# Changes to a nanobody designed against a plant SUI1 homolog

The starting design is a 117-residue nanobody (VHH) that cannot be placed with confidence on its target, the protein translation factor SUI1 homolog from flowering plants (Mesangiospermae). All structures and shifts in binding described here are computed, not measured.

Target sequence: MSDLDIQIPTAFDPFSEANAGDSGAAAGSKDYVHVRIQQRNGRKSLTTVQGLKKEFSYNKILKDLKKEFCCNGTVVQDPELGQVIQLQGDQRKNVSNFLVQAGIVKKEHIKIHGF

Starting nanobody: QVQLVESGGGLVQAGGSLRLSCAASGIRVSGYALAWYRQDPGKQRALVARIGFMGSTNYDDSVKGRFTISRDNAKNTVHLQMNSLKPEDTAVYYCNADSLAKDSDYWGQGTQVTVSS

Predicted structure:
């Protein structure tokens, strides 16, 4: 079991380009899955997941994430980002582990963002 | 080509046990959510037990405490241990593998379980 240690994200700006490192991806940030945390009204955190390949079903993924982590969530349609999974709470580590375990994305193609 | 092959079904007396096995080829079970379904004549298939990607399990209420689903990633198999069997457990049982990709739902041919009183 290597490198399940997801360190604190390096970037504070969720709308800037993802971390440096799209040199290994053919299509830049389009090839990365972005996992972000958003603080709302200083109370509840919201974890967002963006950039999953179109061959995957966002609704299936959401359904399994809710079962695995007993959390609320929804899929929203964003005009600029496309489909985005939203989960209640700080689920960044859980979601990242799930996506790798399920074979949806390789660990090196996930960018975890934070405060 | 993906195949799921069930085994372990048959005739058993009430109170007895069976262990269903499902051997997969063409896929690695570690990349799939795995489940056992049952089908009664004229009805849709109904979920009996499911094991998710992270190992969490879900059971129909009628089998909780009696049935146990398990996955062996090394042997590429999924199992259903069926204890304390009742005549109402009589059905055809199907192995199912489903990934999170669209159109990736695979089914076995089914195995008959018959529980006599």
């Amino acid at each position: 079991m290597s490198d399940l240690d997801i360190q604190i994200p390096t970037a504070f700006d969720p709308f800037s380009e993802a971390n440096a490192g799209d040199s290994g991806a053919a299509a830049g940030s389009k090839d990365y899955v972005h996992v972000r945390i958003q603080q709302r009204n200083g109370r509840k955190s919201l974890t967002t997941v963006q950039g999953l390949k179109k061959e995957f079903s966002y609704n299936k993924i959401l359904k399994d994430l809710k079962k695995e982590f007993c959390c609320n969530g929804t899929v929203v349609q964003d005009p600029e980002l496309g489909q985005v999974i939203q989960l209640q709470g700080d689920q960044r580590k859980n979601v990242s582990n799930f996506l790798v375990q399920a074979g949806i994305v390789k660990k090196e193609h996930i960018k975890i963002h934070g405060f | 080509q993906v195949q799921l092959v069930e085994s372990g079904g048959g005739l058993v007396q009430a109170g007895g046990s069976l262990r269903l096995s499902c051997a997969a080829s063409g896929i690695r079970v570690s990349g799939y959510a795995l489940a056992w379904y049952r089908q009664d004549p004229g009805k849709q298939r109904a979920l009996v037990a499911r094991i998710g990607f992270m190992g969490s399990t879900n059971y129909d209420d009628s089998v909780k405490g009696r049935f146990t689903i398990s996955r062996d990633n090394a042997k590429n198999t999924v199992h259903l241990q069926m204890n304390s069997l009742k005549p109402e457990d009589t059905a055809v049982y199907y192995c199912n593998a489903d990934s999170l990709a669209k159109d990736s739902d695979y089914w076995g041919q089914g195995t008959q379980v018959t529980v006599s009183s």

Residues are numbered sequentially along each chain, not by an antibody scheme. Every change is in the nanobody, and each mutant is made from and compared with the baseline, the best design so far.

## A101->R

A101->R, in CDR3, is predicted to enhance affinity and becomes the baseline. The nanobody now has a definite pose, in which R101 forms a salt bridge with target E55, lies against target F56 and makes a backbone hydrogen bond to target K60. Arginine offers both a positive charge and a long stem for packing, which may help anchor the loop where alanine cannot.

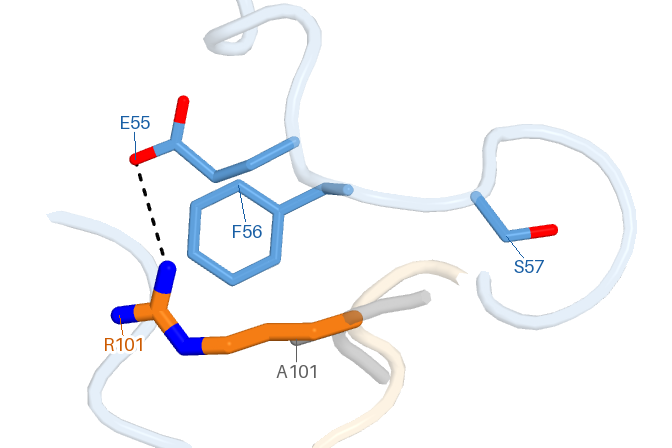
A101->R beside target E55, F56 and S57, with the old side chain gray, the new one orange and target residues blue. Dashes in these pictures mark polar contacts in a single prediction; some don't hold up in repeat predictions, and the text doesn't count them.

## R50->W

As a result of R50->W, in CDR2, predicted affinity is gained, and the change is kept. R50 forms a salt bridge with target D64, whereas W50 spreads over target D64, K67 and E68. Nanobody S56 also gains packing and a hydrogen bond with target E68, and nanobody D98 settles against target K60. Charged side chains have carbon stems, and covering these with a broad ring appears to be worth more here than the ion pair.

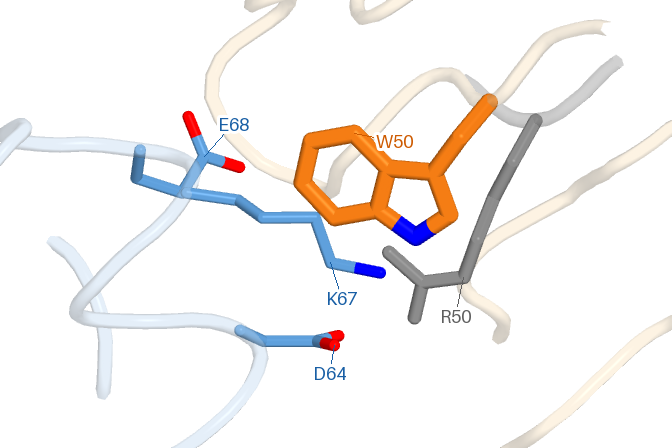
R50->W with target D64, K67 and E68.

## G31->R + A33->T

When G31->R + A33->T is introduced into CDR1, modelled binding is weakened, so the baseline stands. G31 has no lasting contact, while R31 hydrogen-bonds to the backbone of target Q101. Position 33 only grazes target D64 as either alanine or threonine. These contacts do not explain the loss.

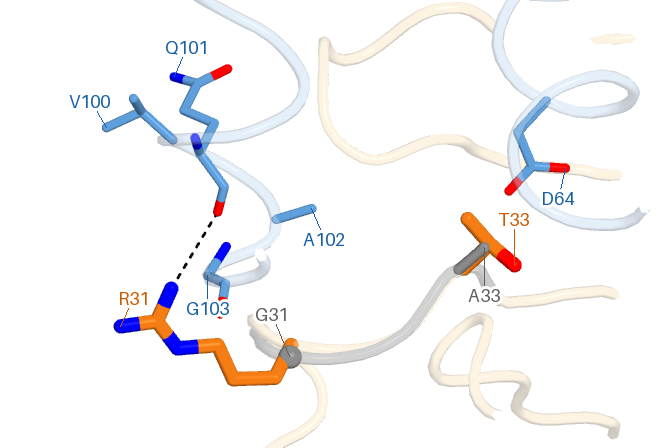
G31->R + A33->T with target D64, V100, Q101, A102 and G103.

## R101->I + S104->W

For R101->I + S104->W, in CDR3, the predicted outcome is a loss of affinity, and neither change is kept. I101 retains the contacts with target F56 and K60 but cannot form the salt bridge with target E55. W104 makes a backbone hydrogen bond to target K60, which serine only brushes. CDR2 picks up contacts, while nanobody L100 leaves target D64. The missing salt bridge is a plausible cause, though neither change is tested alone.

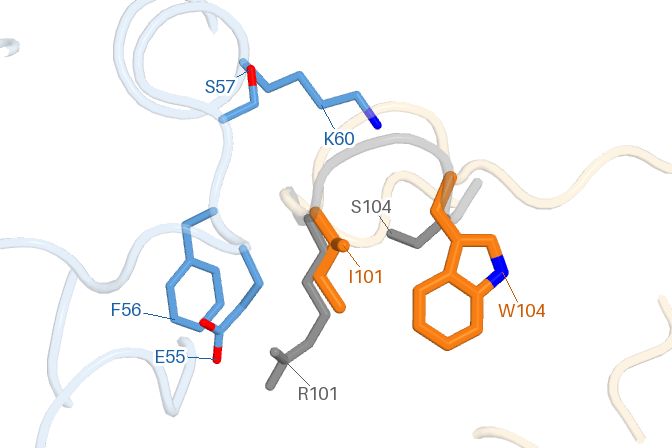
R101->I + S104->W with target E55, F56, S57 and K60.

## L100->R

The computed affinity of the L100->R mutant comes out far behind the baseline, so leucine stays. This CDR3 residue nestles among target K60, I61, D64 and F98, with a main-chain hydrogen bond to target S57. Arginine keeps most of this and adds a salt bridge with target D64, but loses target F98. The new ion pair probably cannot repay the cost of putting a charge in a partly hydrophobic site.

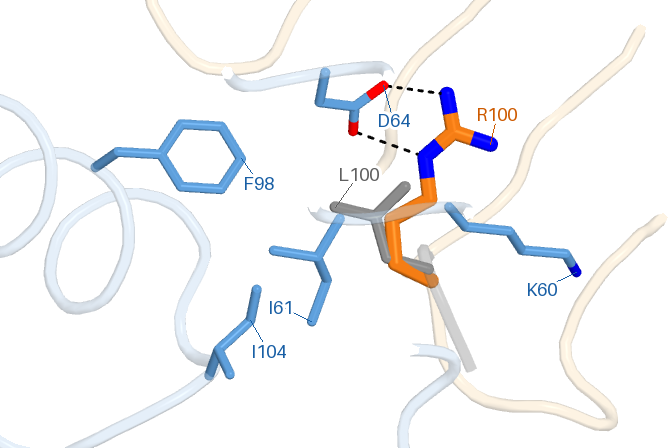
L100->R with target K60, I61, D64, F98 and I104.

## M54->Y + K102->I

The M54->Y + K102->I mutant is expected to be a much weaker binder than the baseline and is set aside. In CDR2, M54 contacts target E68, N97, F98 and Q101. Tyrosine reaches target F69 and hydrogen-bonds to the backbone of target N97 and F98, but gives up the E68 contacts and the packing on F98.

In CDR3, I102 preserves lysine's packing but lacks its hydrogen bond to the backbone of target K54. Elsewhere, nanobody F53 gains packing on target Q101 and nanobody L100 loses target D64. Either change, or both, could account for the drop.

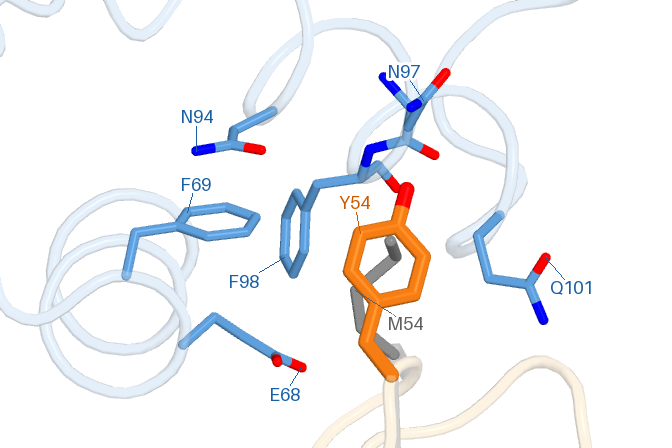
M54->Y with target E68, F69, N94, N97, F98 and Q101.

## F53->Y + D98->E

F53->Y + D98->E is computed to be affinity-enhancing, and both changes join the baseline. In CDR2, Y53 keeps phenylalanine's packing on target F98 and A102, and rests against target Q101 in place of a backbone hydrogen bond to it. In CDR3, D98 has a salt bridge with target K60, whereas E98 sits near the like charge of target D64.

That exchange looks unfavorable, but the surrounding loop adjusts. Nanobody S99 and D103 gain backbone hydrogen bonds to target K60, and nanobody L100 trades target D64 for I104. A better-seated CDR3 may outweigh the repulsion, although this mutant cannot apportion credit between the changes.

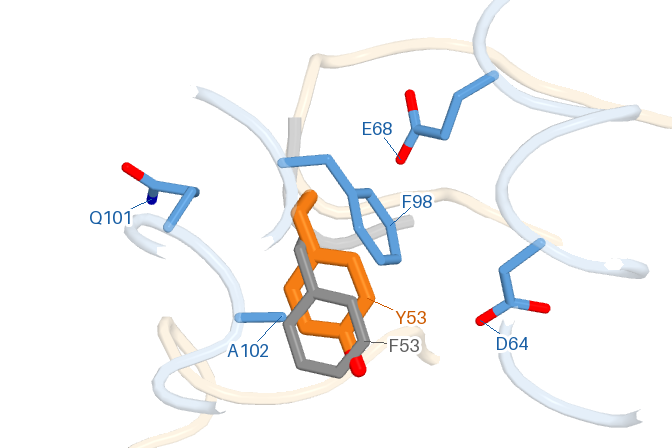
F53->Y with target D64, E68, F98, Q101 and A102.

## G31->R

With G31->R alone, predicted affinity is neither gained nor lost, and glycine stays. G31 skims target Q101 and A102. Arginine hydrogen-bonds to the backbone of target Q101 and touches target G103, while nanobody Y53 loses its packing on Q101, so the effects may cancel. This hints that A33->T contributes to the earlier pair's loss, though the baseline differs.

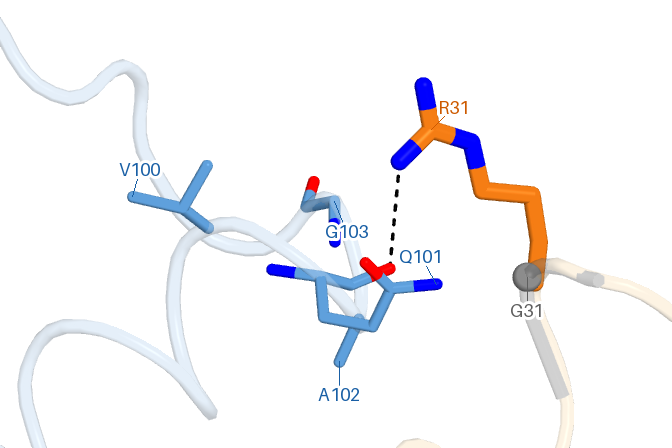
G31->R with target V100, Q101, A102 and G103.

## E98->Y

When E98->Y is introduced into the baseline, predicted binding is greatly weakened, and the change is dropped. Tyrosine removes the negative charge near target D64, but the nanobody no longer has a reliable pose, so there are no new contacts to interpret. One possibility is that the ring is too bulky for this part of CDR3.

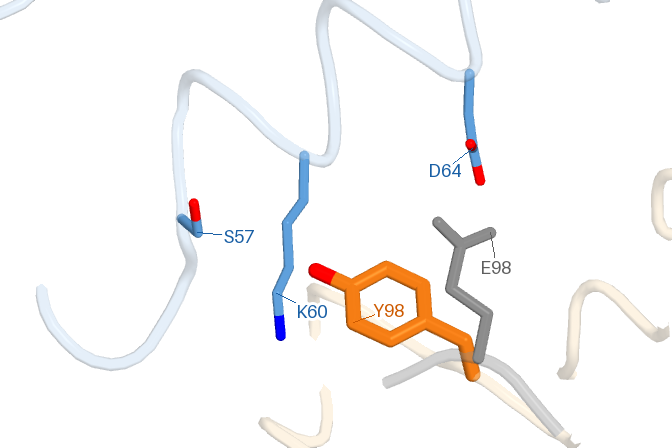
E98->Y, laid onto the earlier design's pose, with target S57, K60 and D64.

## E98->D

For the reversal E98->D, the prediction is a loss of affinity, so glutamate remains. Aspartate replaces the close approach to target D64 with the salt bridge to target K60, and nanobody L100 regains D64. However, nanobody D103 loses its backbone hydrogen bond to target K60, and nanobody Y53 loses its packing on target Q101. With Y53 present, the longer acid is thus preferred, perhaps for how it positions other residues.

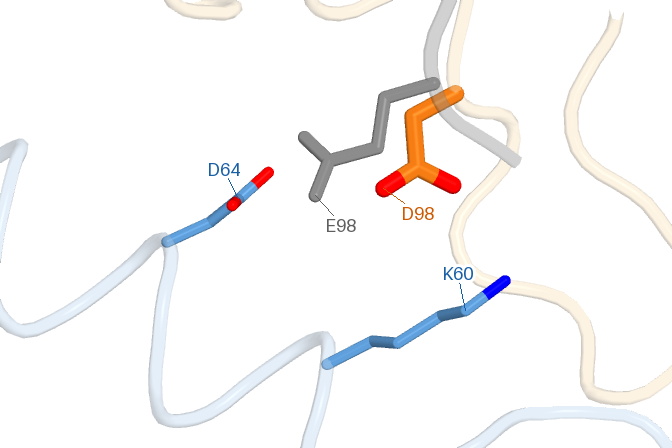
E98->D with target K60 and D64.

## K102->T

Set against the baseline, K102->T comes out behind in modelled affinity and is not kept. K102 lies along the target loop of E55, F56 and S57 and hydrogen-bonds to the backbone of target K54. Threonine retains only the main-chain hydrogen bond with E55 and the packing on S57. It seems too short to span this loop.

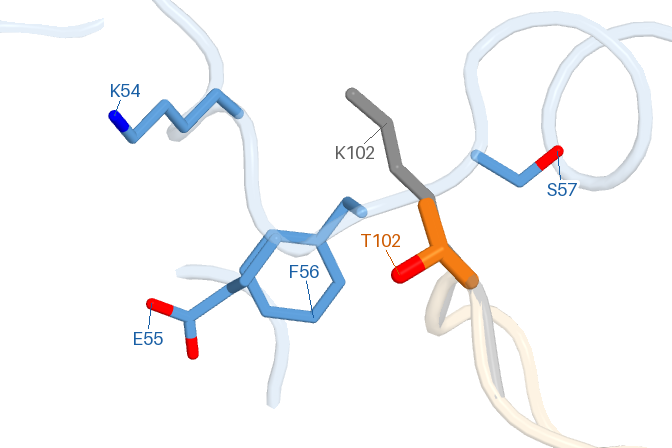
K102->T with target K54, E55, F56 and S57.

## K102->P

K102->P makes a weaker predicted binder than the baseline, so lysine stays. Of lysine's contacts, only packing on target E55 survives. Proline has no backbone NH and restricts the chain, which probably explains the lost main-chain hydrogen bond. The pose shifts too: nanobody W50 and S56 lose contacts with target E68, while nanobody Y53 meets target D64 and nanobody E98 meets target K60.

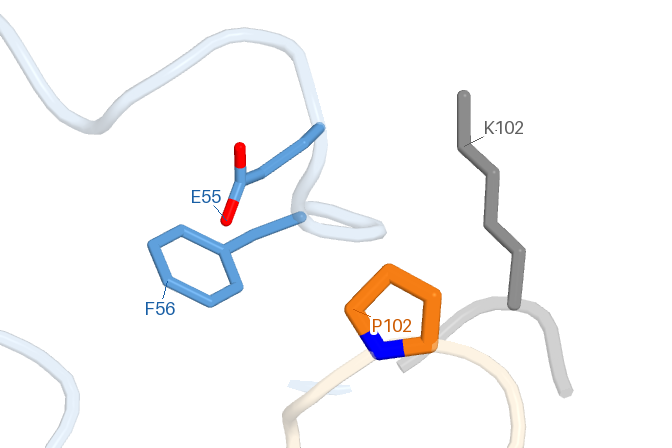
K102->P, with the old binder laid onto the new pose, beside target E55 and F56.

## Y53->W

Y53->W is predicted to reduce affinity and is not carried forward. Tryptophan keeps the backbone hydrogen bond to target E68 and the packing on target F98 and A102, but leans on target D64 instead of Q101. The larger ring may fit less well among these helical residues.

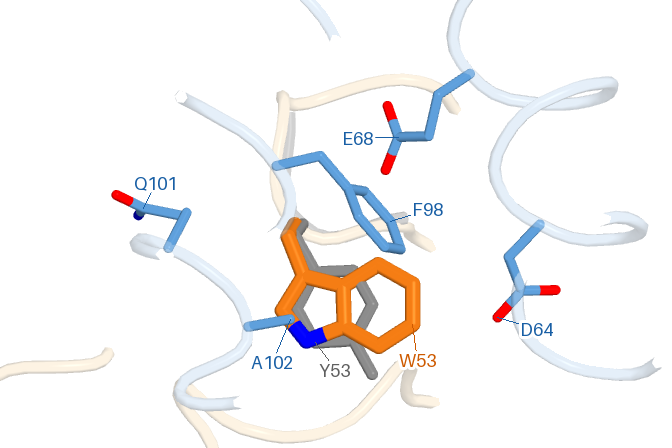
Y53->W with target D64, E68, F98, Q101 and A102.

## G31->D

As a result of G31->D, computed affinity is essentially unchanged, and the baseline stands. Glycine's glancing contact with target Q101 and A102 gives way to an aspartate with no steady partner. Since either charge is tolerated, this position probably lies at the rim of the interface.

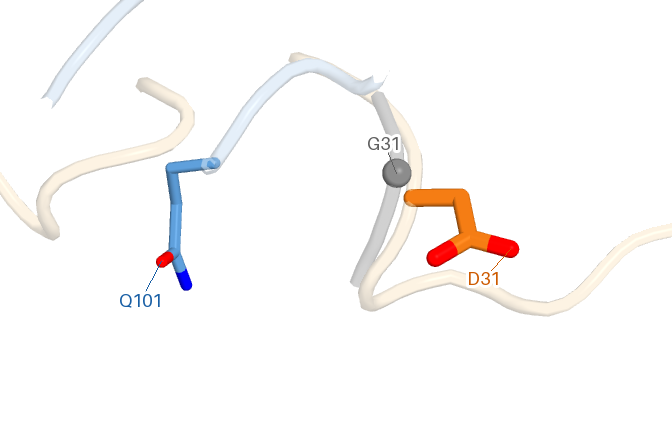
G31->D with target Q101.

## S30->R

Introducing S30->R into CDR1 leaves expected binding about the same, and serine is retained. S30 only just reaches target Q101, and arginine makes no persistent contact. The longer side chain presumably faces solvent.

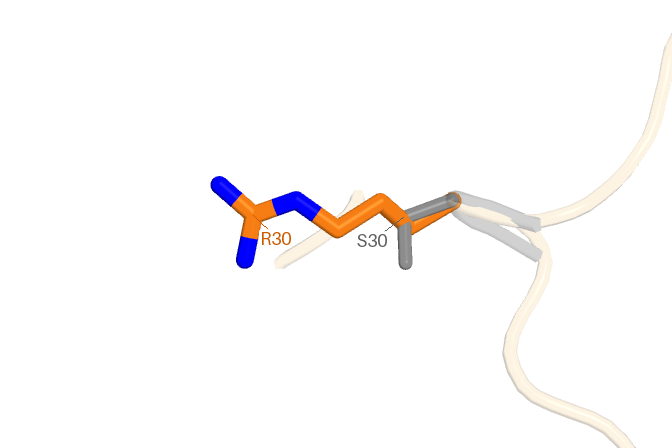
S30->R, with no target residue close enough to be drawn.

## L100->W

For L100->W, the predicted outcome is a large loss of affinity, and the change is dropped. Leucine in this baseline fits against target K60, I61, F98 and I104. Tryptophan loses K60 and F98, reaching instead to target F56, G103 and the backbone of A102. Nanobody E98 gains salt bridges with target K60 and K63, but nanobody S99 loses its hydrogen bond to K60 and nanobody Y53 comes off target Q101. The bulky ring appears to unseat the loop despite the added contacts.

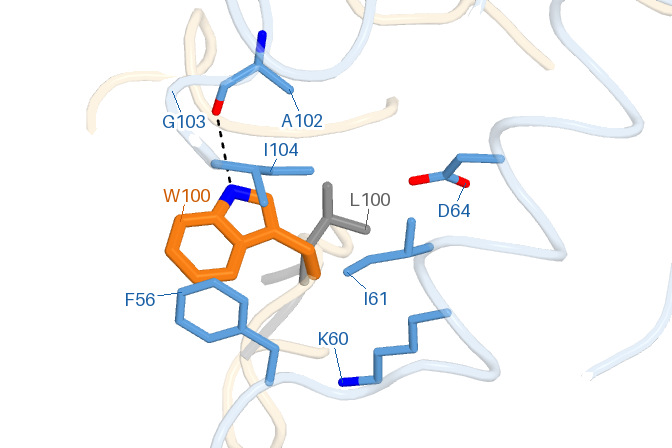
L100->W with target F56, K60, I61, D64, A102, G103 and I104.

## L100->T

The modelled affinity of L100->T falls far behind the baseline, and leucine again stays. Threonine holds the main-chain bond with target S57 and still touches target I61 and I104, but not K60 or F98. Nanobody Y53, S99 and R101 also lose contacts, although nanobody E98 gains a salt bridge with target K63. A smaller, more polar side chain probably underfills the site. Every replacement tried here loses target F98, suggesting that this contact matters.

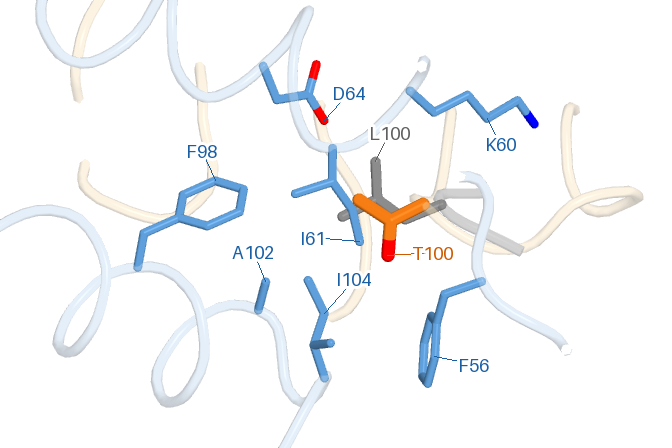
L100->T with target F56, K60, I61, D64, F98, A102 and I104.

## The final design: R50->W + F53->Y + D98->E + A101->R

The best design overall carries these four changes. It is predicted to bind far better than the start, with moderate confidence in the modelled interface.

Final nanobody: QVQLVESGGGLVQAGGSLRLSCAASGIRVSGYALAWYRQDPGKQRALVAWIGYMGSTNYDDSVKGRFTISRDNAKNTVHLQMNSLKPEDTAVYYCNAESLRKDSDYWGQGTQVTVSS

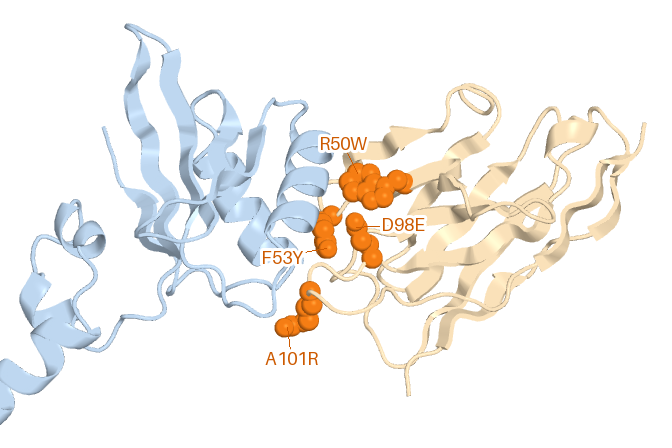
The whole final complex, with the target pale blue, the nanobody pale orange and the side chains that differ from the start as orange spheres.

## What this target wants from a binder

The predictions favor an interface carried by CDR3 and CDR2. CDR3 pairs its backbone with target E55 and S57, and its S99, R101 and D103 make backbone hydrogen bonds to target K60, which also forms a salt bridge with nanobody D105. Position 100 is best served by leucine, a medium hydrophobic side chain that reaches target I61, F98 and I104. Long, positive side chains are favored at 101, beside target E55 and F56, and at 102, along the same loop. Position 98 does best with glutamate, despite the nearby target D64.

In CDR2, the predictions favor tryptophan at 50, lying across target D64, K67 and E68. Tyrosine is preferred over tryptophan at 53, and methionine is the safer choice at 54, though its replacement is tested only in a pair.

The main things to avoid are arginine, tryptophan or threonine at 100, tyrosine or aspartate at 98, and threonine or proline at 102. Added charge at CDR1 positions 30 and 31 brings no predicted benefit, and a new salt bridge appears to be a poor trade when it costs well-fitted packing or backbone hydrogen bonds.